# Editing a minibinder against a bacterial transforming growth factor-induced protein-like protein

The target is a transforming growth factor-induced protein-like protein from bacteria.

Target sequence: MRRIAFGLIGTAMFATAGSAMAANIVQTAEQAGSFTTLLAAAQAAGLADALSGPGPLTVFAPTDEAFAALPEGTVENLLKPENKDQLVAVLSYHVVGSQITSDMIAEGTTEVETLKASGDRAIMVTRTAAGVTVDGATVVSADIRADNGVIHVIDKVILPSD

Starting minibinder: SPSREEMERKIDYLKMTIVRGLIVAVRGLKRGESPEEIMREVREMFRELEKDPDIRPLVPEYQHEFLPGFRRALRRFRRQRRQ

Every structure and every effect on binding described here comes from computation, with no experiment behind it.

## Round 1: Arg27 to Ser

Arg27, on the binder's first helix, hydrogen bonds to the backbone of target Ala68 and Leu70, rests against Ala68 and forms a salt bridge with target Glu72. With serine in its place, the model finds the design far less likely to bind, so the starting design remains the parent.

No reliable complex is predicted for the variant. Serine can donate a hydrogen bond, but it is probably too short to reach that backbone, and it has no charge to offer the glutamate.

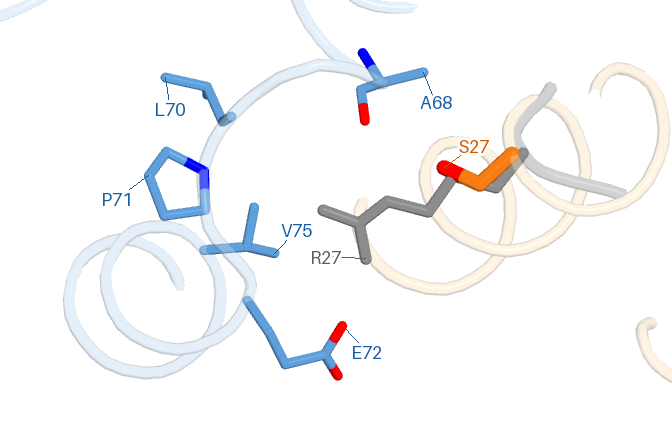
Arg27 to Ser, with the old side chain in gray, the new one in orange, and target Ala68, Leu70, Pro71, Glu72 and Val75 in blue. Throughout, dashed lines are the polar contacts of just the one model drawn; the text follows the consensus of the predictions, so the two can differ.

## Round 2: Val19 to Phe

Val19, also on the binder's first helix, nestles among target Ala40, Ala41 and Leu79. Changing it to phenylalanine makes predicted binding much less likely, and valine stays.

The model cannot place this variant with confidence. Both side chains are hydrophobic, so the likely problem is size: an aromatic ring needs more room than this patch seems to have.

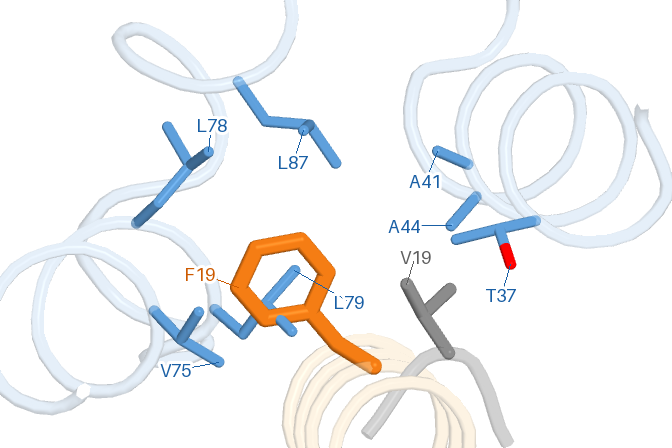
Val19 to Phe among target residues including Thr37, Ala41, Ala44 and Leu79.

## Round 3: Glu65 to Gln

The binder's Glu65, on its third helix, only grazes target Phe6, Gly10 and Thr11. The glutamine version is more likely to bind, by the model, and becomes the parent.

Gln65 is also peripheral, brushing target Glu30 and Gln43, while the neighboring binder Phe66 gains contacts with target Ala40 and Gln43. Glutamine keeps roughly the same shape without the negative charge, which may let this helix sit more comfortably near the acidic Glu30.

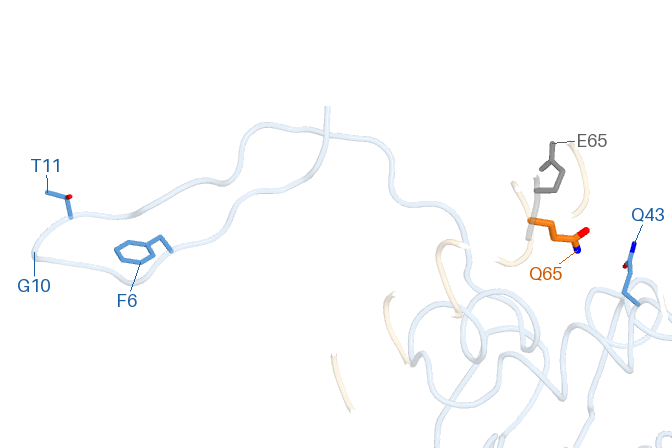
Binder Glu65 to Gln, shown with target Phe6, Gly10, Thr11 and Gln43.

## Round 4: Val26 to Ile

Val26 on the binder's first helix lies against target Asp64 and Ala68. Isoleucine adds a single carbon, and the computed chance of binding falls steeply. The parent keeps valine.

Ile26 touches the same target residues, so the contacts do not explain the drop. The space may simply be too tight for a longer branch.

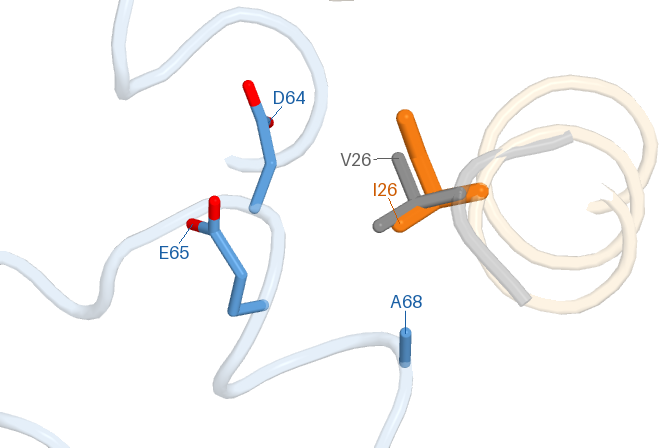
Val26 to Ile beside target Asp64, Glu65 and Ala68.

## Round 5: Arg20 to Glu

In the parent, first-helix Arg20 lies along target Leu79 and hydrogen bonds to its backbone. Glutamate here leaves the design far less likely to bind in the model, and the edit is dropped.

No dependable pose emerges. Glutamate is shorter and cannot donate arginine's hydrogen bond, and its charge may also be unwelcome near target Glu76.

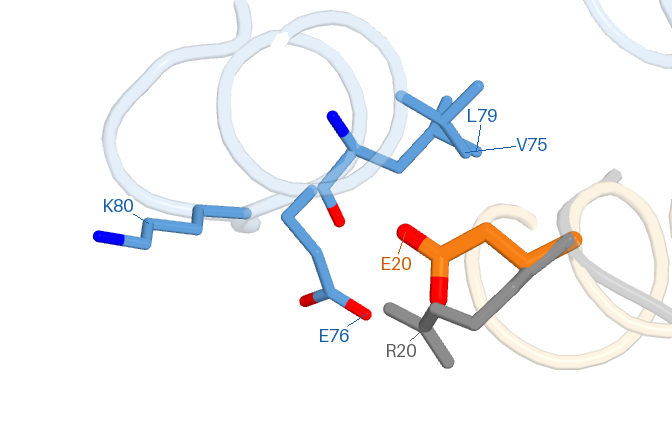
Arg20 to Glu near target Val75, Glu76, Leu79 and Lys80.

## Round 6: Arg27 to His

Histidine replaces binder Arg27, which reaches the backbone of target Ala68 and Leu70 and pairs with target Glu72. The model rates this variant much less likely to bind than the parent, so arginine stays.

Its position on the target is uncertain. Histidine is larger than serine, but it still falls short of arginine's length and is mostly uncharged at neutral pH. Polarity alone seems insufficient here.

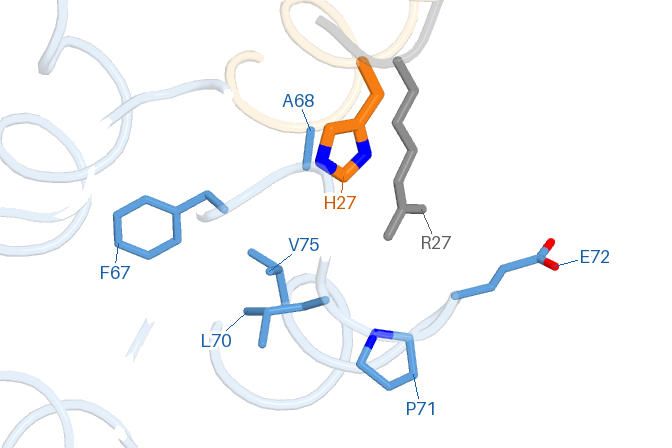
Arg27 to His with target Phe67, Ala68, Leu70, Pro71, Glu72 and Val75.

## Round 7: Arg27 to Glu

This edit reverses the charge of binder Arg27, the partner of target Glu72 and the nearby backbone. Binding becomes far less likely, according to the model, and the parent is unchanged.

There is no trustworthy structure to inspect. A carboxylate would presumably face backbone carbonyl oxygens with no hydrogen to donate, and Glu72 could repel it.

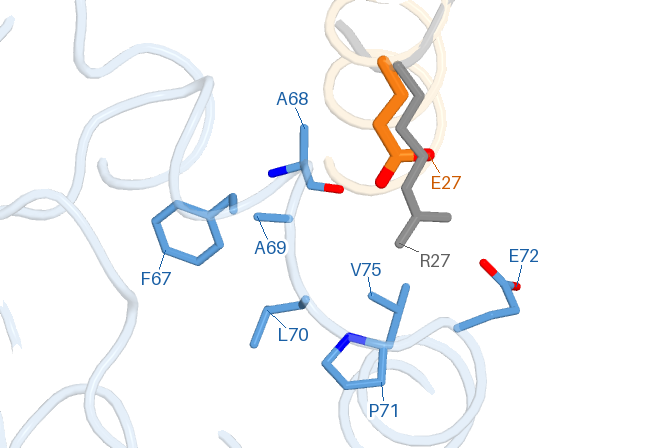
Arg27 to Glu alongside the target stretch from Phe67 to Glu72, plus Val75.

## Round 8: Arg76 to Glu

Arg76 on the binder's third helix forms a salt bridge with the target's Glu65. Swapping it for glutamate sharply lowers the predicted likelihood of binding, so the arginine is retained.

The variant has no well-defined placement. The simplest reading is that an attractive pair turns into a repulsive one, on a part of the target that also carries Asp64.

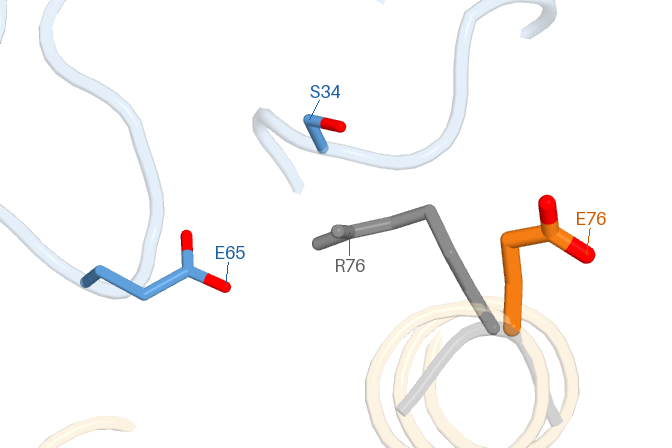
Binder Arg76 to Glu with target Ser34 and Glu65.

## Round 9: Phe70 to Leu

The binder's Phe70, on the third helix, leans on target Thr36. The leucine variant is much less likely to bind, by the model, and is set aside.

The prediction gives no firm arrangement of the complex, and the contact with Thr36 seems modest for so large an effect. The ring may fill space that leucine cannot, or help brace the binder's own helices.

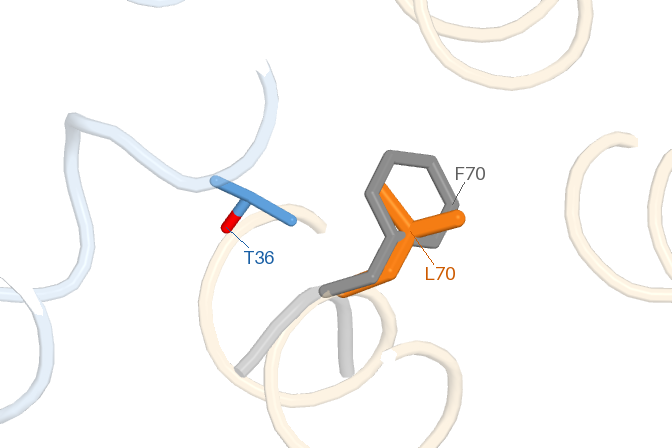
Binder Phe70 to Leu next to target Thr36.

## Round 10: Asp12 to Tyr

Asp12, early in the binder's first helix, touches target Lys84 and forms a salt bridge with it. Tyrosine makes the design more likely to bind in the model, and it joins Gln65 in the new parent.

Tyr12 gives up the salt bridge but keeps contact with Lys84 and spreads onto target Ala44 and Pro81. Elsewhere, binder Arg20 pairs with target Glu76, and binder Val26 meets target Glu65. Binder Met16 loses touch with Lys84, and binder Phe66 leaves target Ala40 and Gln43. The ring's broader packing plausibly outweighs the lost charge pair, though the other shifts may contribute.

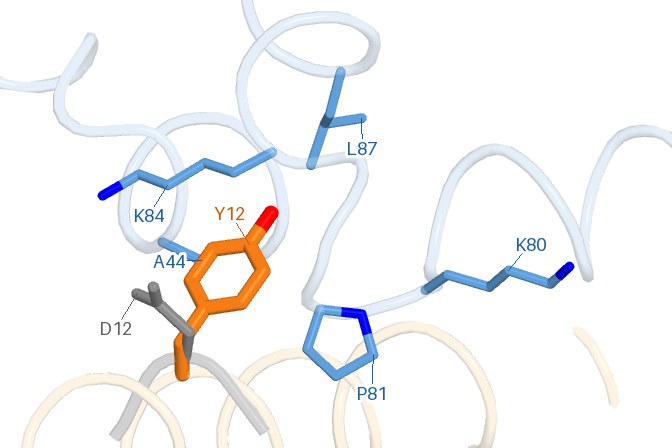
Asp12 to Tyr among target Ala44, Lys80, Pro81, Lys84 and Leu87.

## Round 11: Arg72 to Pro

Arg72 on the binder's third helix skims target Glu30, Gly33 and Thr36. With proline there, the model judges binding less likely, and the edit is not kept.

Pro72 makes no consistent contact, and the binder shifts on the target. Its Phe66 regains target Ala40 and Gln43, but its Arg20 loses target Glu76 and Leu79, and its Arg76 loses a hydrogen bond to the backbone of target Gly33. Proline tends to distort helices, which could account for such distant changes.

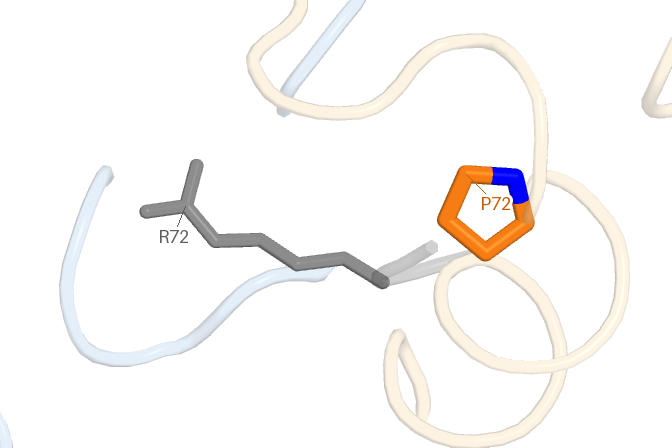
Binder Arg72 to Pro, with no target residue close enough to be drawn.

## Round 12: Arg72 to Lys

Lysine keeps the positive charge of binder Arg72, which sits lightly against target Glu30, Gly33 and Thr36. The modelled likelihood of binding drops a long way, and the parent keeps arginine.

Lys72 just brushes Glu30. Binder Phe77 picks up target Glu65, while the salt bridge between binder Arg20 and target Glu76 disappears. Charge alone seems not to replace arginine, although these small changes do not explain the size of the loss.

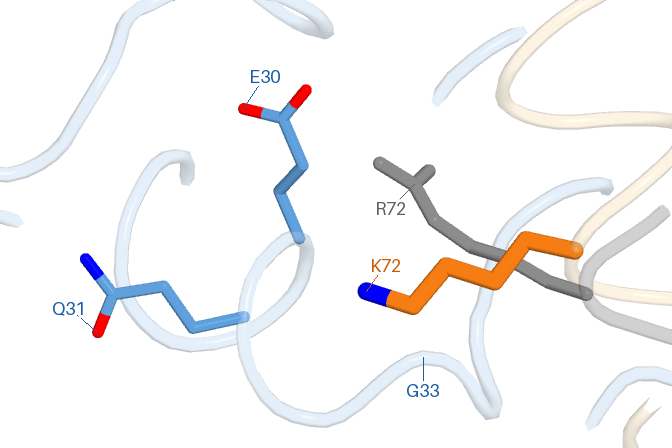
Binder Arg72 to Lys near target Glu30, Gln31 and Gly33.

## Round 13: Ala73 to Ile

Ala73, on the binder's third helix, has no lasting contact with the target. By the model, the isoleucine variant is more likely to bind, and the edit is carried forward with Tyr12 and Gln65.

Ile73 reaches target Asp64. The larger side chain probably fills a gap that alanine leaves open, since even an acidic residue has carbon atoms to pack against.

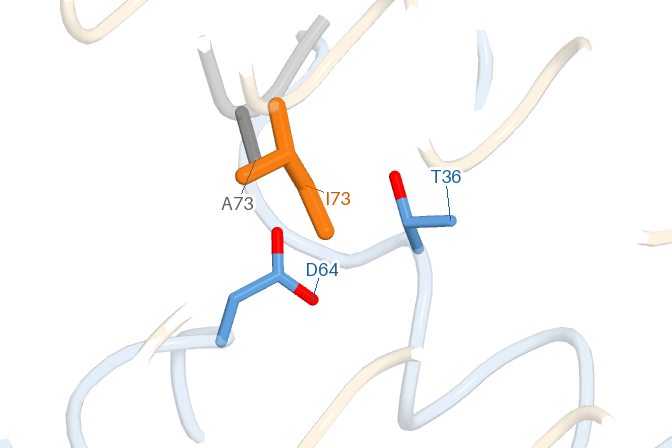
Ala73 to Ile with target Thr36 and Asp64.

## Round 14: Arg20 to Ser

In the current parent, Arg20 rests on target Leu79 without a steady salt bridge. Shortening it to serine leaves the design far less likely to bind, the model predicts, so Arg20 stays.

Ser20 hardly reaches Leu79, and binder Tyr12 loses target Ala44. Together with the glutamate result, this suggests that the position needs a long side chain to cover Leu79, perhaps with a positive charge as well.

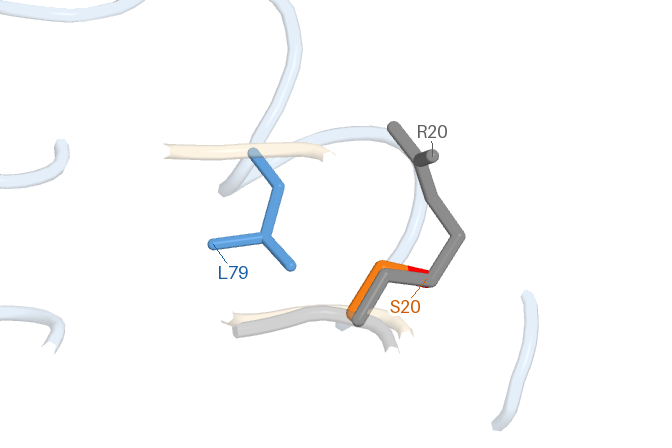
Arg20 to Ser beside target Leu79.

## Round 15: Leu22 to Asn

Leu22 on the binder's first helix contacts target Thr36. With asparagine, the design is about as likely to bind as before in the model, and the parent stands.

Asn22 settles against target Thr37 instead. Binder Arg76 gains contact with target Ser34, while binder Arg72 loses target Gly33. Threonine has both a methyl and a hydroxyl group, which may be why this patch accepts either a greasy or a neutral polar neighbor of similar size.

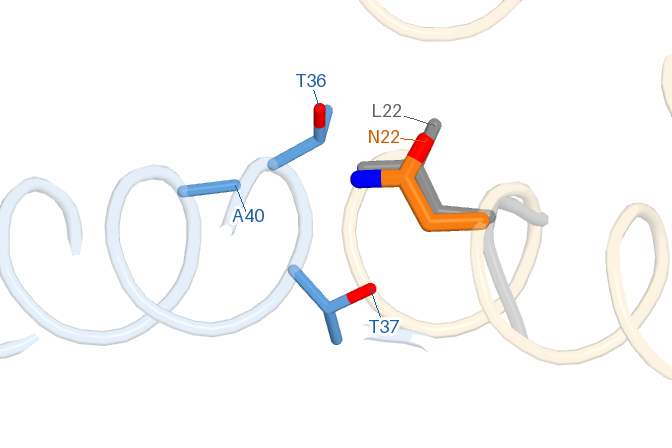
Leu22 to Asn with target Thr36, Thr37 and Ala40.

## Round 16: Leu22 to Lys

The same binder leucine, lying against target Thr36, now becomes lysine. Predicted binding is less likely, and leucine is retained.

Lys22 touches target Thr36, Thr37 and Ala40. Binder Arg72 adds a hydrogen bond to the backbone of target Glu30 and a contact with Thr36, and binder Arg76 meets target Ser34. The extra contacts do not pay off, possibly because lysine's charge is partly shielded from water with no acidic partner to compensate.

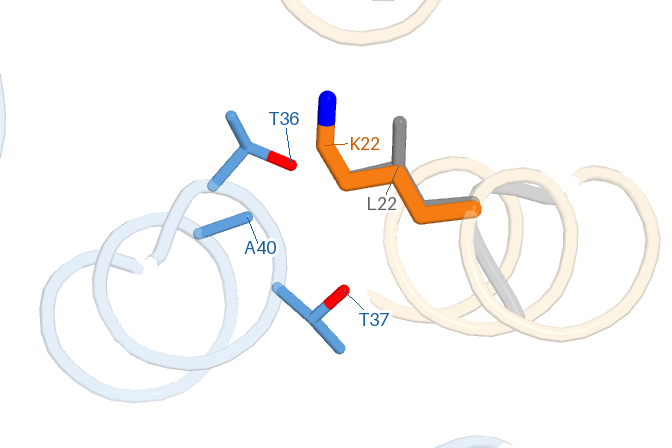
Leu22 to Lys with target Thr36, Thr37 and Ala40.

## Round 17: Arg27 to Ile

In this parent, Arg27 still touches target Ala68 and hydrogen bonds to the backbone of Ala68 and Leu70, although the salt bridge to target Glu72 is absent. Isoleucine makes binding much less likely by the model's estimate, and the parent is kept.

The variant cannot be placed reliably. Isoleucine's side chain forms no hydrogen bonds, and because arginine matters even without the salt bridge, its reach to the target backbone is probably what all the replacements lack.

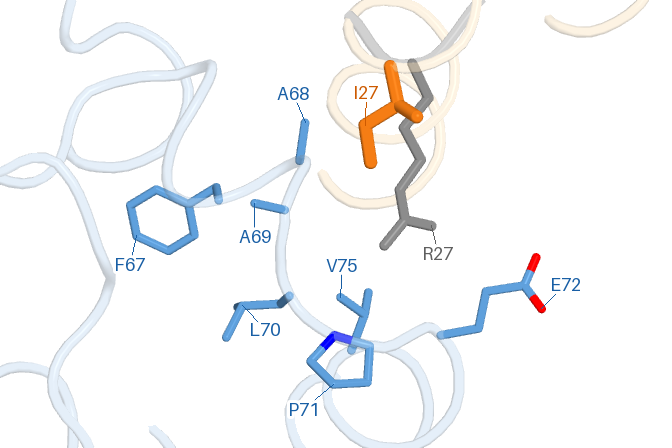
Arg27 to Ile alongside target residues including Ala68, Leu70, Glu72 and Val75.

## The design with Asp12 to Tyr, Glu65 to Gln and Ala73 to Ile

The best design of the series is the parent from round 13. The model places it confidently on the target and finds it far more likely to bind than the starting design.

Final sequence: SPSREEMERKIYYLKMTIVRGLIVAVRGLKRGESPEEIMREVREMFRELEKDPDIRPLVPEYQHQFLPGFRRILRRFRRQRRQ

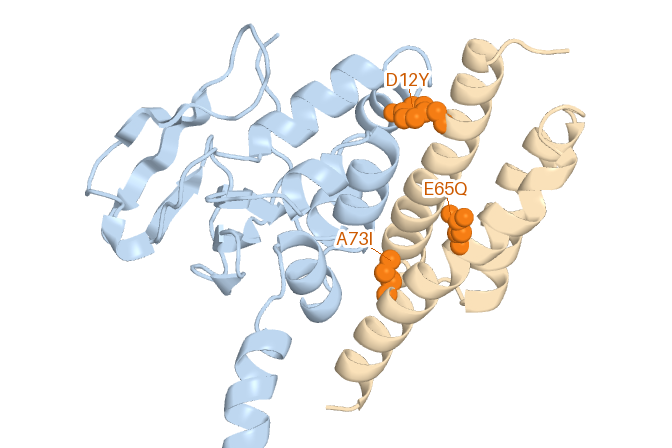
The whole final complex, with the target in pale blue, the binder in pale orange and the side chains that differ from the start as orange spheres.

## What this target wants from a binder

The predictions favor a first helix that carries most of the interface on a hydrophobic face. Binder Met16, Val19 and Ile23 together cover target Thr37, Ala40, Ala41, Val75, Leu79 and Leu87, though Met16 and Ile23 are never varied. Compact valines are preferred at binder positions 19 and 26, while position 12 has room for an aromatic ring against target Ala44, Pro81 and Lys84. Position 22 accepts leucine or neutral asparagine.

Arginines flank that face. Binder Arg27 supplies a long hydrogen bond donor for the backbone of target Ala68 and Leu70, and binder Arg20 covers target Leu79. On the binder's third helix, the model favors Arg76 opposite target Asp64 and Glu65, Ile73 against Asp64, and Arg72 near target Gly33, along with phenylalanine at position 70 and neutral glutamine at 65.

The changes to avoid, by these predictions, are extra bulk at binder positions 19 and 26, acids at 20, 27 and 76, shorter side chains at 20 and 27, lysine at 22, and proline at 72. Conservative swaps deserve caution too: Val26 to Ile, Phe70 to Leu and Arg72 to Lys each make predicted binding far less likely.